The target was the circadian clock oscillator protein KaiA, from Cyanophyceae.

Target sequence: MSQSEIMLVFEQMNPNQKKEMLQQVKSEYRQILIKYFTNDINLKEKIDKLIHAIFRANIPVPQIIEIHMELVDEFAKQLKIEGRSDYNSLLLDYRLTLIDMLAHLCEIYRRSGTSKG

Starting antibody Fv, each chain numbered sequentially: VH: EVQLVESGGGLVQPGGSLRLSCAASGFIFDIFKMNWVRQAPGKGLEWVGEIDIKSDTYTTHYAESVKGRFTISRDDSKNSLYLQMNSLKTEDTAVYYCARTDQFKSRAKGKNLKSDPWGQGTTVTVSS VL: DIVMTQTPLSLSVTPGQPASISCKSSQSLVNKYGHTDLNWVLQKPGQSPQRLIYEASFRSSGVPDRFSGSGSGTDFTLKISRVEAEDVGVYYCMQSKKYWTFGQGTKLEIK

This is the structural model for those sequences.
Amino acid sequence: MSQSEIMLVFEQMNPNQKKEMLQQVKSEYRQILIKYFTNDINLKEKIDKLIHAIFRANIPVPQIIEIHMELVDEFAKQLKIEGRSDYNSLLLDYRLTLIDMLAHLCEIYRRSGTSKG
Amino acid sequence: EVQLVESGGGLVQPGGSLRLSCAASGFIFDIFKMNWVRQAPGKGLEWVGEIDIKSDTYTTHYAESVKGRFTISRDDSKNSLYLQMNSLKTEDTAVYYCARTDQFKSRAKGKNLKSDPWGQGTTVTVSS
Amino acid sequence: DIVMTQTPLSLSVTPGQPASISCKSSQSLVNKYGHTDLNWVLQKPGQSPQRLIYEASFRSSGVPDRFSGSGSGTDFTLKISRVEAEDVGVYYCMQSKKYWTFGQGTKLEIK
């Protein structure tokens, strides 16, 4: 039976190519995190673009959670340097951003599963 | 510990050009939008423009009074912000400050924020 | 474009007396998460500007509690309960919802 080219692309990448792809995703996700609770009118478009890139490359969804945890750790260090006492509350709110990203991924998979119906 | 230091100001004739620099330290520079603000002698504060970060392709936006004449750029590897000023007018005479946009917003209110620092400013004088 | 209008533009206050500064925006400064992107900035003589109040009503670290901000939407007030000599300077309201816009400033003097 036919296989998705996107699934084969990521799984067939060598370790360095996988790192580069994940760093690109991480860079874009970082943007979404720091802008999520702002008035950025382009945020939905940024989320859409990143989610479609993840889907087309067939990146395993657990990798997105790992990227999120890496970024939360980085932000915690920055906020601690700045003497912020609210960093735990802020970083807990970023879980809402992760939920939003995962919901968009679920919707793409739902639509792709119904495309023949 | 967050510091911003402006430099590059000076005396220049109308129609001339000047390039200002802002050296940043004590924070992760490449995740913050950066701004230029100016203050003409005896006048109030005026926003000049902003530059976004790499993931937004360093998009810039300018006050109408400087659009087409000023260009904001940044070098994240050097933690530096720049303002290229061309076709200078006497109205551009001011102290120029750099400032970062407050980031890390959330739903929570009442957080204990430090005051975001402004630099000490660099003086630009445009006169014949 | 969001226009910020400050009143008064100049204020002369006897030490120990209260002071009040009004700021109005041409558009609501409340974002979809309920944050109000209104700041109060003080520039003391010969110094760089410093932020006193963020999100309309929250004091920056180190700002005395005699400073208080209030308001929502488009109408904002900065109050100083008892003015001290060190409070002299120019006070600006600043919106940060869509880029930055400053009010014209209010010069506070001791009489």

All structures and binding effects here are model predictions, and experiments might show otherwise.

Trial 1 paired heavy Asn112Gln in CDR-H3 with light Lys97Phe in CDR-L3. The asparagine had grazed target Arg84 and Ser85, and the lysine target Asn39. Predicted affinity went up, making this variant the current lead. Backbone hydrogen bonds linked the glutamine to target Ser85 and the phenylalanine to target Asn39, against which it also packed. Either replacement may have helped.

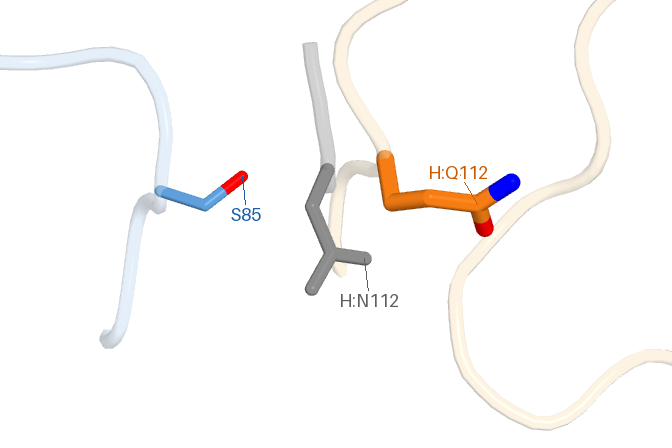
Heavy Asn112Gln beside target Ser85, with the old side chain gray, the new one orange and the target blue. Throughout, dashed lines are the polar contacts of just the one model drawn; the text goes by what most predictions agree on, which may be fewer bonds.

Trial 2 combined heavy Phe27Asn and Ile28His in CDR-H1 with light Tyr33Ala in CDR-L1. The phenylalanine had skimmed target Gln78 and Glu82, the isoleucine had held Gln78, and the tyrosine had rested on target Tyr36 and Phe37. The binder was expected to bind less tightly than the current lead. No reliable pose emerged, so lost nonpolar packing was only a possible cause.

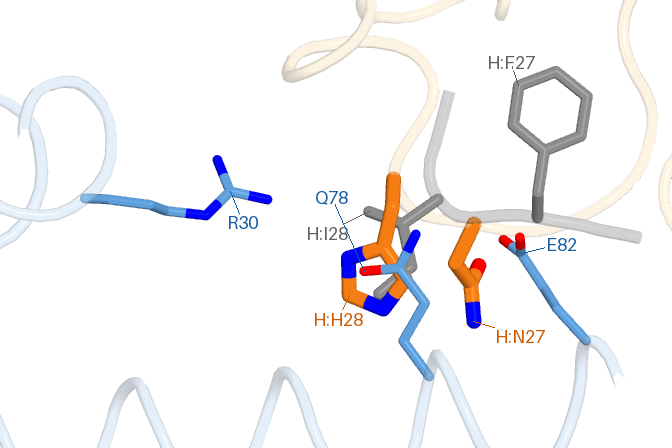
Heavy Ile28His and Phe27Asn with target Arg30, Gln78 and Glu82.

Trial 3 made heavy Arg100Ser in CDR-H3, where arginine had formed a salt bridge with target Glu82. Modelled binding trailed that of the current lead. Serine made no lasting contact, suggesting that the long, positive side chain mattered.

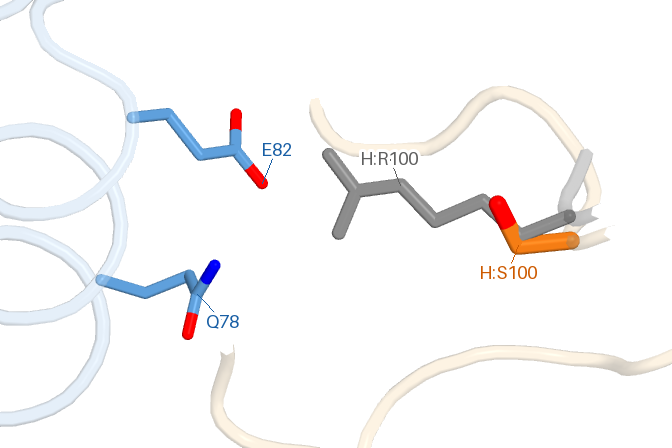
Heavy Arg100Ser with target Gln78 and Glu82.

Trial 4 tested heavy Gln103Asp in CDR-H3, where glutamine had leaned on target Ile34. Predicted affinity went down. Aspartate only brushed target Arg84, and was probably too short and charged to cover the nonpolar isoleucine.

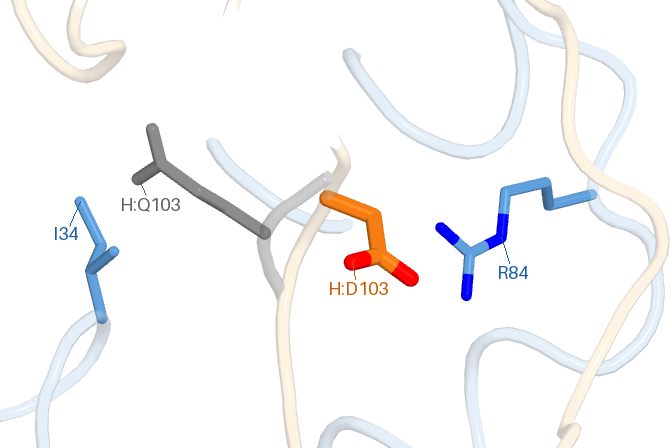
Heavy Gln103Asp with target Ile34 and Arg84.

Trial 5 joined heavy Asp56Val in CDR-H2, heavy Leu113Ala in CDR-H3 and light Phe97Tyr. The aspartate had formed salt bridges with target Lys35 and Lys46, while the leucine met target Arg84 and the phenylalanine Asn39. The binder was expected to bind about as tightly, and the current lead stayed. The bridges and most of the leucine's contact disappeared, but tyrosine held target Asn39. Relief of repulsion from target Asp40 may have offset the losses.

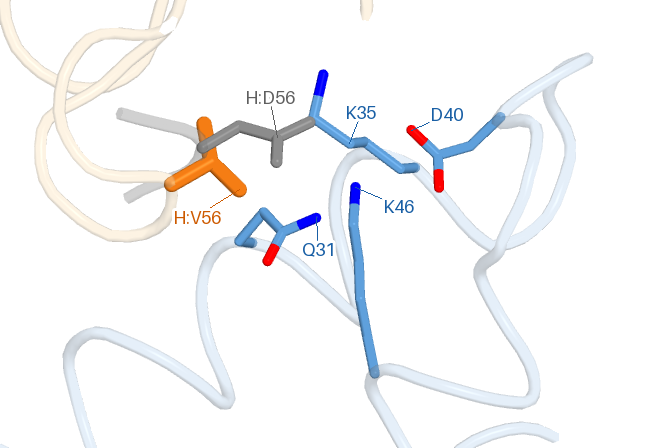
Heavy Asp56Val with target Gln31, Lys35, Asp40 and Lys46.

Trial 6 altered CDR-H3 with heavy Phe104Val, Lys105Gln and Ser106Trp. On the target, the phenylalanine had contacted Ile34, Phe75, Leu79 and Leu90, the lysine Phe37 and Thr38, and the serine Leu90 and Asp93. Computed binding fell far behind that of the current lead. The pose was uncertain, though valine may have underfilled a hydrophobic patch, or tryptophan crowded its edge.

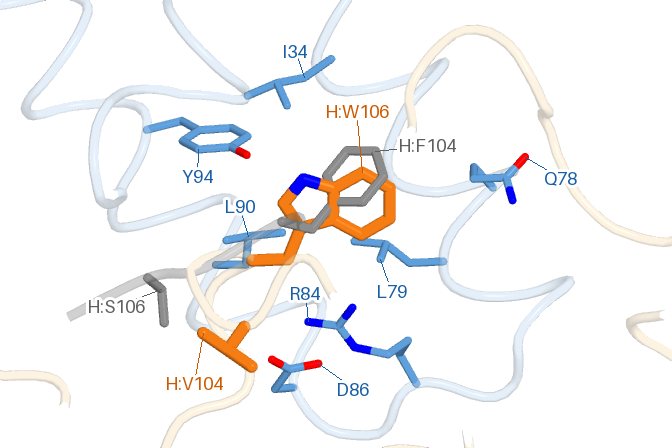
Heavy Ser106Trp and Phe104Val, laid onto the earlier pose, with target Ile34, Leu79, Leu90 and Tyr94.

Trial 7 introduced light Asn31Trp in CDR-L1, where asparagine had lightly touched target Phe37 and Asn39. Predicted affinity stayed about the same, and the replacement was dropped. Tryptophan packed against target Phe37, Thr38 and Asn39, but light Tyr33 released target Tyr36, apparently an even trade.

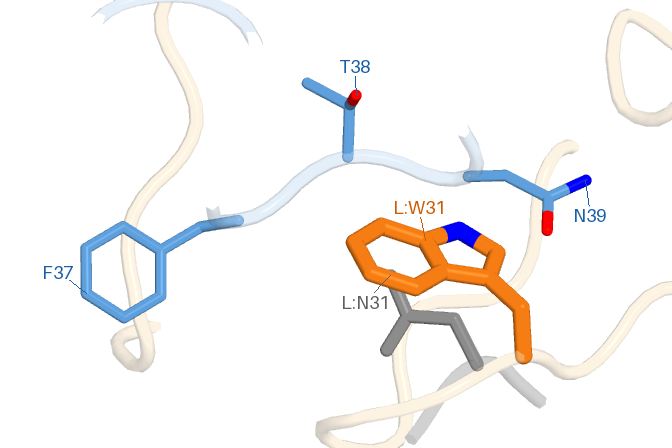
Light Asn31Trp with target Phe37, Thr38 and Asn39.

Trial 8 paired heavy Ile31Leu in CDR-H1 with heavy Leu113Glu. The isoleucine had lain against target Arg30 and Ile34, and the leucine against target Arg84. The binder was expected to bind more tightly and became the current lead. Heavy Leu31 reached target Ile34, Phe75 and Gln78, while the glutamate merely grazed target Ser85. A better fit of leucine between the helices was plausible, but neither replacement was tested alone.

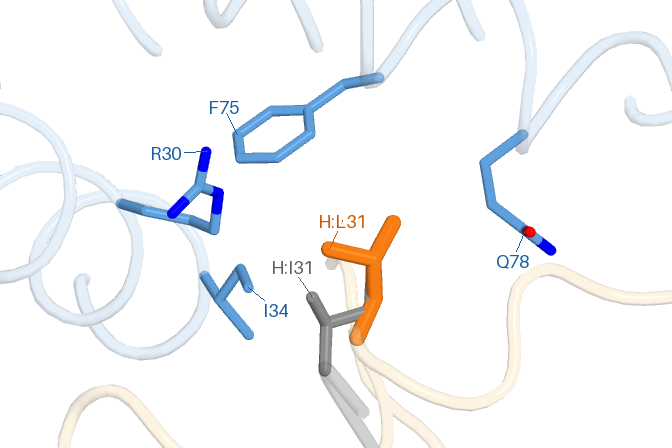
Heavy Ile31Leu with target Arg30, Ile34, Phe75 and Gln78.

Trial 9 combined heavy Thr57Asp in CDR-H2 with heavy Gln103Ala and Gln112Pro. The threonine had lacked a stable contact, and the glutamines had met target Ile34 and Arg84, respectively. Predicted binding trailed that of the current lead by a wide margin. Aspartate found no partner, while alanine and proline made only glancing contacts. Lost packing or a loop constrained by proline could have been responsible.

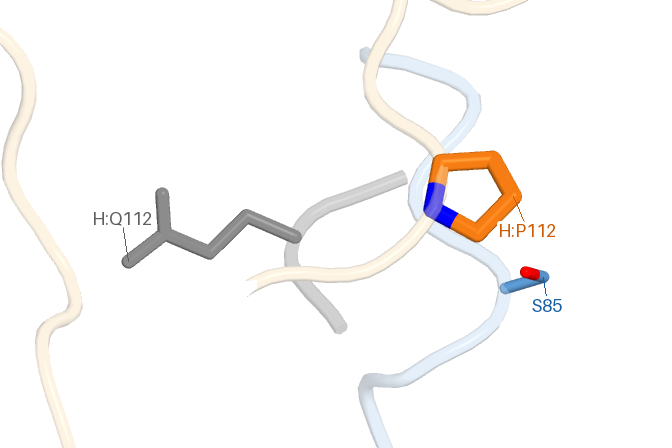
Heavy Gln112Pro near target Ser85, with the old binder laid onto the new pose.

Trial 10 made heavy Leu31Thr and Asp56Glu. The leucine had touched target Ile34, Phe75 and Gln78, and the aspartate had paired with target Lys35 and Lys46. Predicted affinity dropped sharply. Threonine retained only target Ile34, while glutamate kept both salt bridges but approached target Asp40. Reduced packing and charge repulsion may both have contributed.

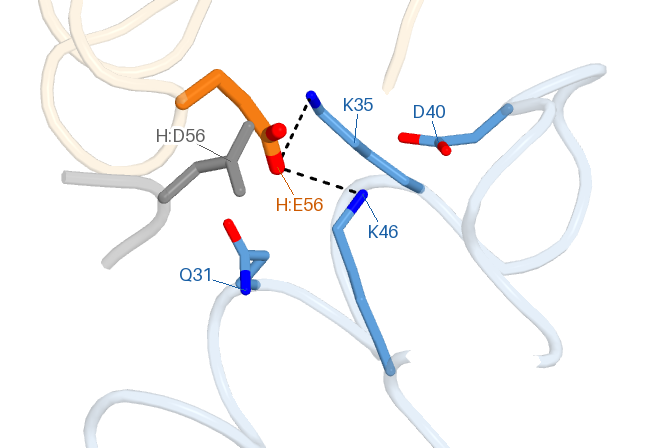
Heavy Asp56Glu with target Gln31, Lys35, Asp40 and Lys46.

Trial 11 tested heavy Phe32Leu in CDR-H1 with light Phe97Asn. The rings had rested on target Gln78 and Asn39, respectively. The binder was expected to bind far less tightly. Leucine lost steady contact and asparagine scarcely reached target Asn39, suggesting that one or both sites needed aromatic bulk.

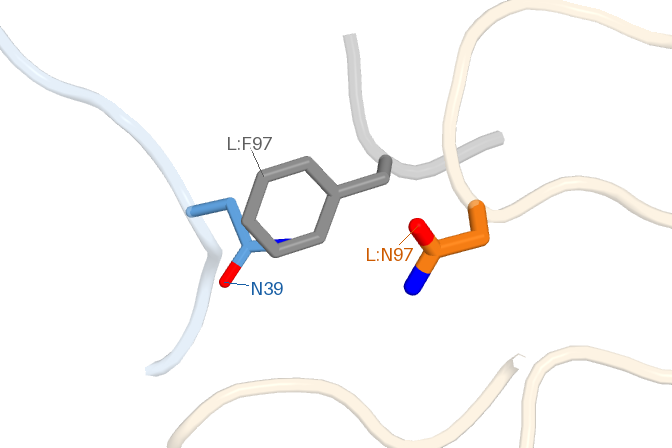
Light Phe97Asn with target Asn39.

Trial 12 reversed a CDR-H1 charge with heavy Asp30Lys, where aspartate had made no consistent target contact. Modelled binding surpassed that of the current lead, and the replacement was kept. Lysine only brushed target Glu74, so contacts did not explain the gain, though longer-range attraction might.

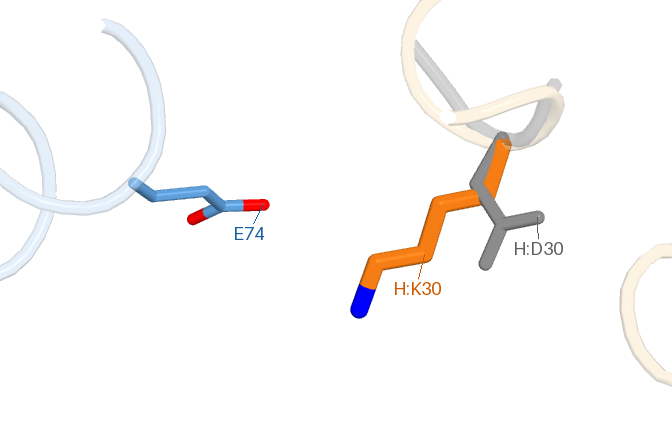
Heavy Asp30Lys with target Glu74.

Trial 13 made heavy Phe104Gln, where the ring had sat among target Ile34, Phe75, Gln78, Leu79 and Leu90. Predicted affinity went down. Glutamine still met target Ile34 and hydrogen-bonded to Gln78 and Tyr94, but these bonds apparently could not repay the lost hydrophobic burial.

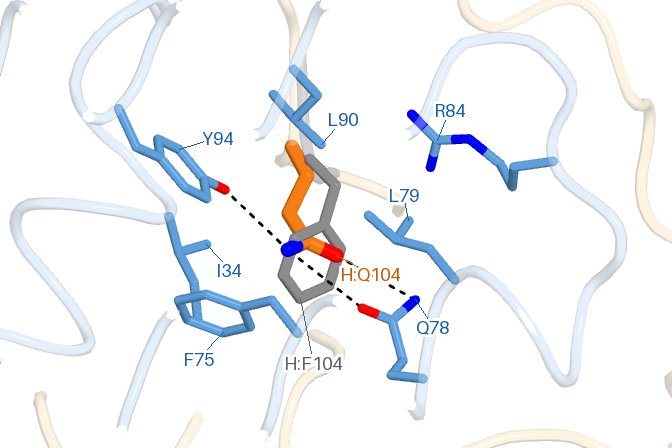
Heavy Phe104Gln with target Ile34, Phe75, Gln78, Leu79, Leu90 and Tyr94.

Trial 14 joined heavy Phe27Lys with heavy Ile53Leu in CDR-H2. The phenylalanine had skimmed target Gln78, Ile81 and Glu82, and the isoleucine had packed against target Gln31. The binder was expected to bind much less tightly. Both new residues made only faint contact, and heavy Ile28 lost its hydrogen bond to target Gln78. Either replacement may have unsettled its loop.

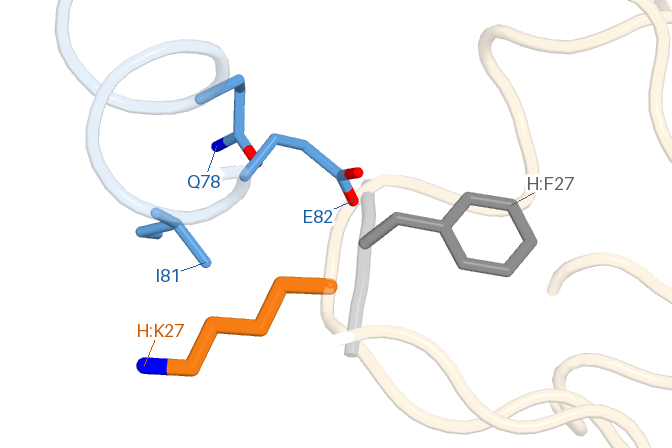
Heavy Phe27Lys with target Gln78, Ile81 and Glu82.

Trial 15 combined heavy Asp56Ile, heavy Ser106Gly and light Phe97Trp. On the target, the aspartate had paired with Lys46, the serine had met Leu90 and Asp93, and the phenylalanine had held Asn39. Computed binding surpassed that of the current lead, and all three were kept. Tryptophan preserved the hold on target Asn39, while glycine touched little and isoleucine nothing steadily. Heavy Ile53 and Lys54 gained backbone hydrogen bonds to target Gln31 and Ser27 as heavy Ser55 lost others, so CDR-H2 may have settled more favorably.

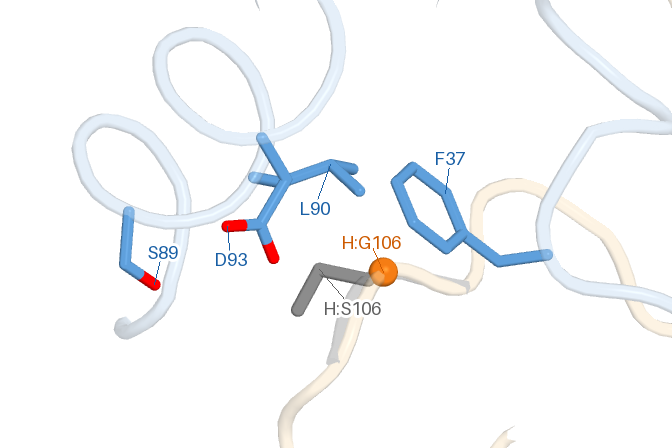
Heavy Ser106Gly with target Phe37, Ser89, Leu90 and Asp93.

Trial 16 made light Asp37Ser in CDR-L1 with light Trp97Phe and Lys98Asn in CDR-L3. Only the tryptophan had steadily contacted the target, at Asn39. Predicted affinity was about unchanged, and the current lead stayed. Phenylalanine held target Asn39 and the other two grazed it, suggesting that either ring served.

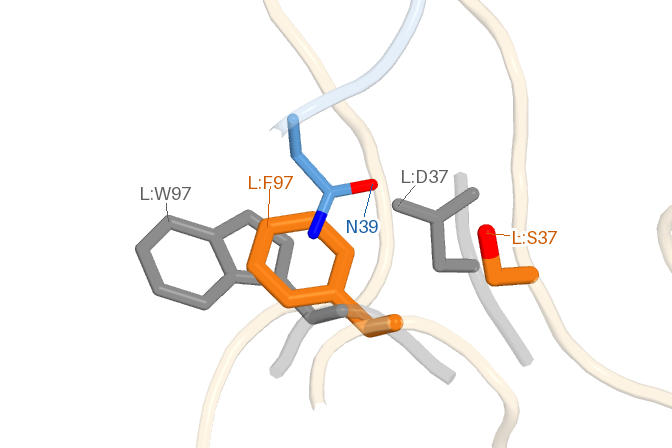
Light Trp97Phe and Asp37Ser with target Asn39.

The best design overall came from trial 15 and was predicted to bind far better than the start. It carried heavy Asp30Lys, Ile31Leu, Asp56Ile, Ser106Gly, Asn112Gln and Leu113Glu, plus light Lys97Trp.

Its sequence: VH: EVQLVESGGGLVQPGGSLRLSCAASGFIFKLFKMNWVRQAPGKGLEWVGEIDIKSITYTTHYAESVKGRFTISRDDSKNSLYLQMNSLKTEDTAVYYCARTDQFKGRAKGKQEKSDPWGQGTTVTVSS VL: DIVMTQTPLSLSVTPGQPASISCKSSQSLVNKYGHTDLNWVLQKPGQSPQRLIYEASFRSSGVPDRFSGSGSGTDFTLKISRVEAEDVGVYYCMQSWKYWTFGQGTKLEIK

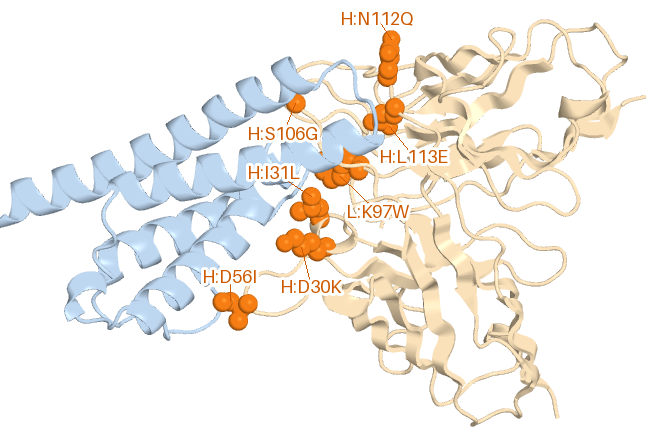
The final complex, with the target pale blue, the binder pale orange and side chains that differ from the start as orange spheres.

Against KaiA, the predictions favored an aromatic ring at heavy 104 on target Ile34, Phe75 and Leu79, glutamine at heavy 103 beside Ile34, arginine at heavy 100 opposite target Glu82, and lysine over aspartate at heavy 30. Less certainly, since the replacements came in groups, they favored leucine at heavy 31, phenylalanines at heavy 27 and 32, glutamine at heavy 112, and an aromatic residue at light 97 against target Asn39. Salt bridges from heavy Asp52 to target Lys35 and heavy Arg107 to target Asp93 persisted untested, whereas the acid at heavy 56 appeared dispensable. The predictions argued against shrinking the main packing residues or making them polar, even in exchange for new hydrogen bonds.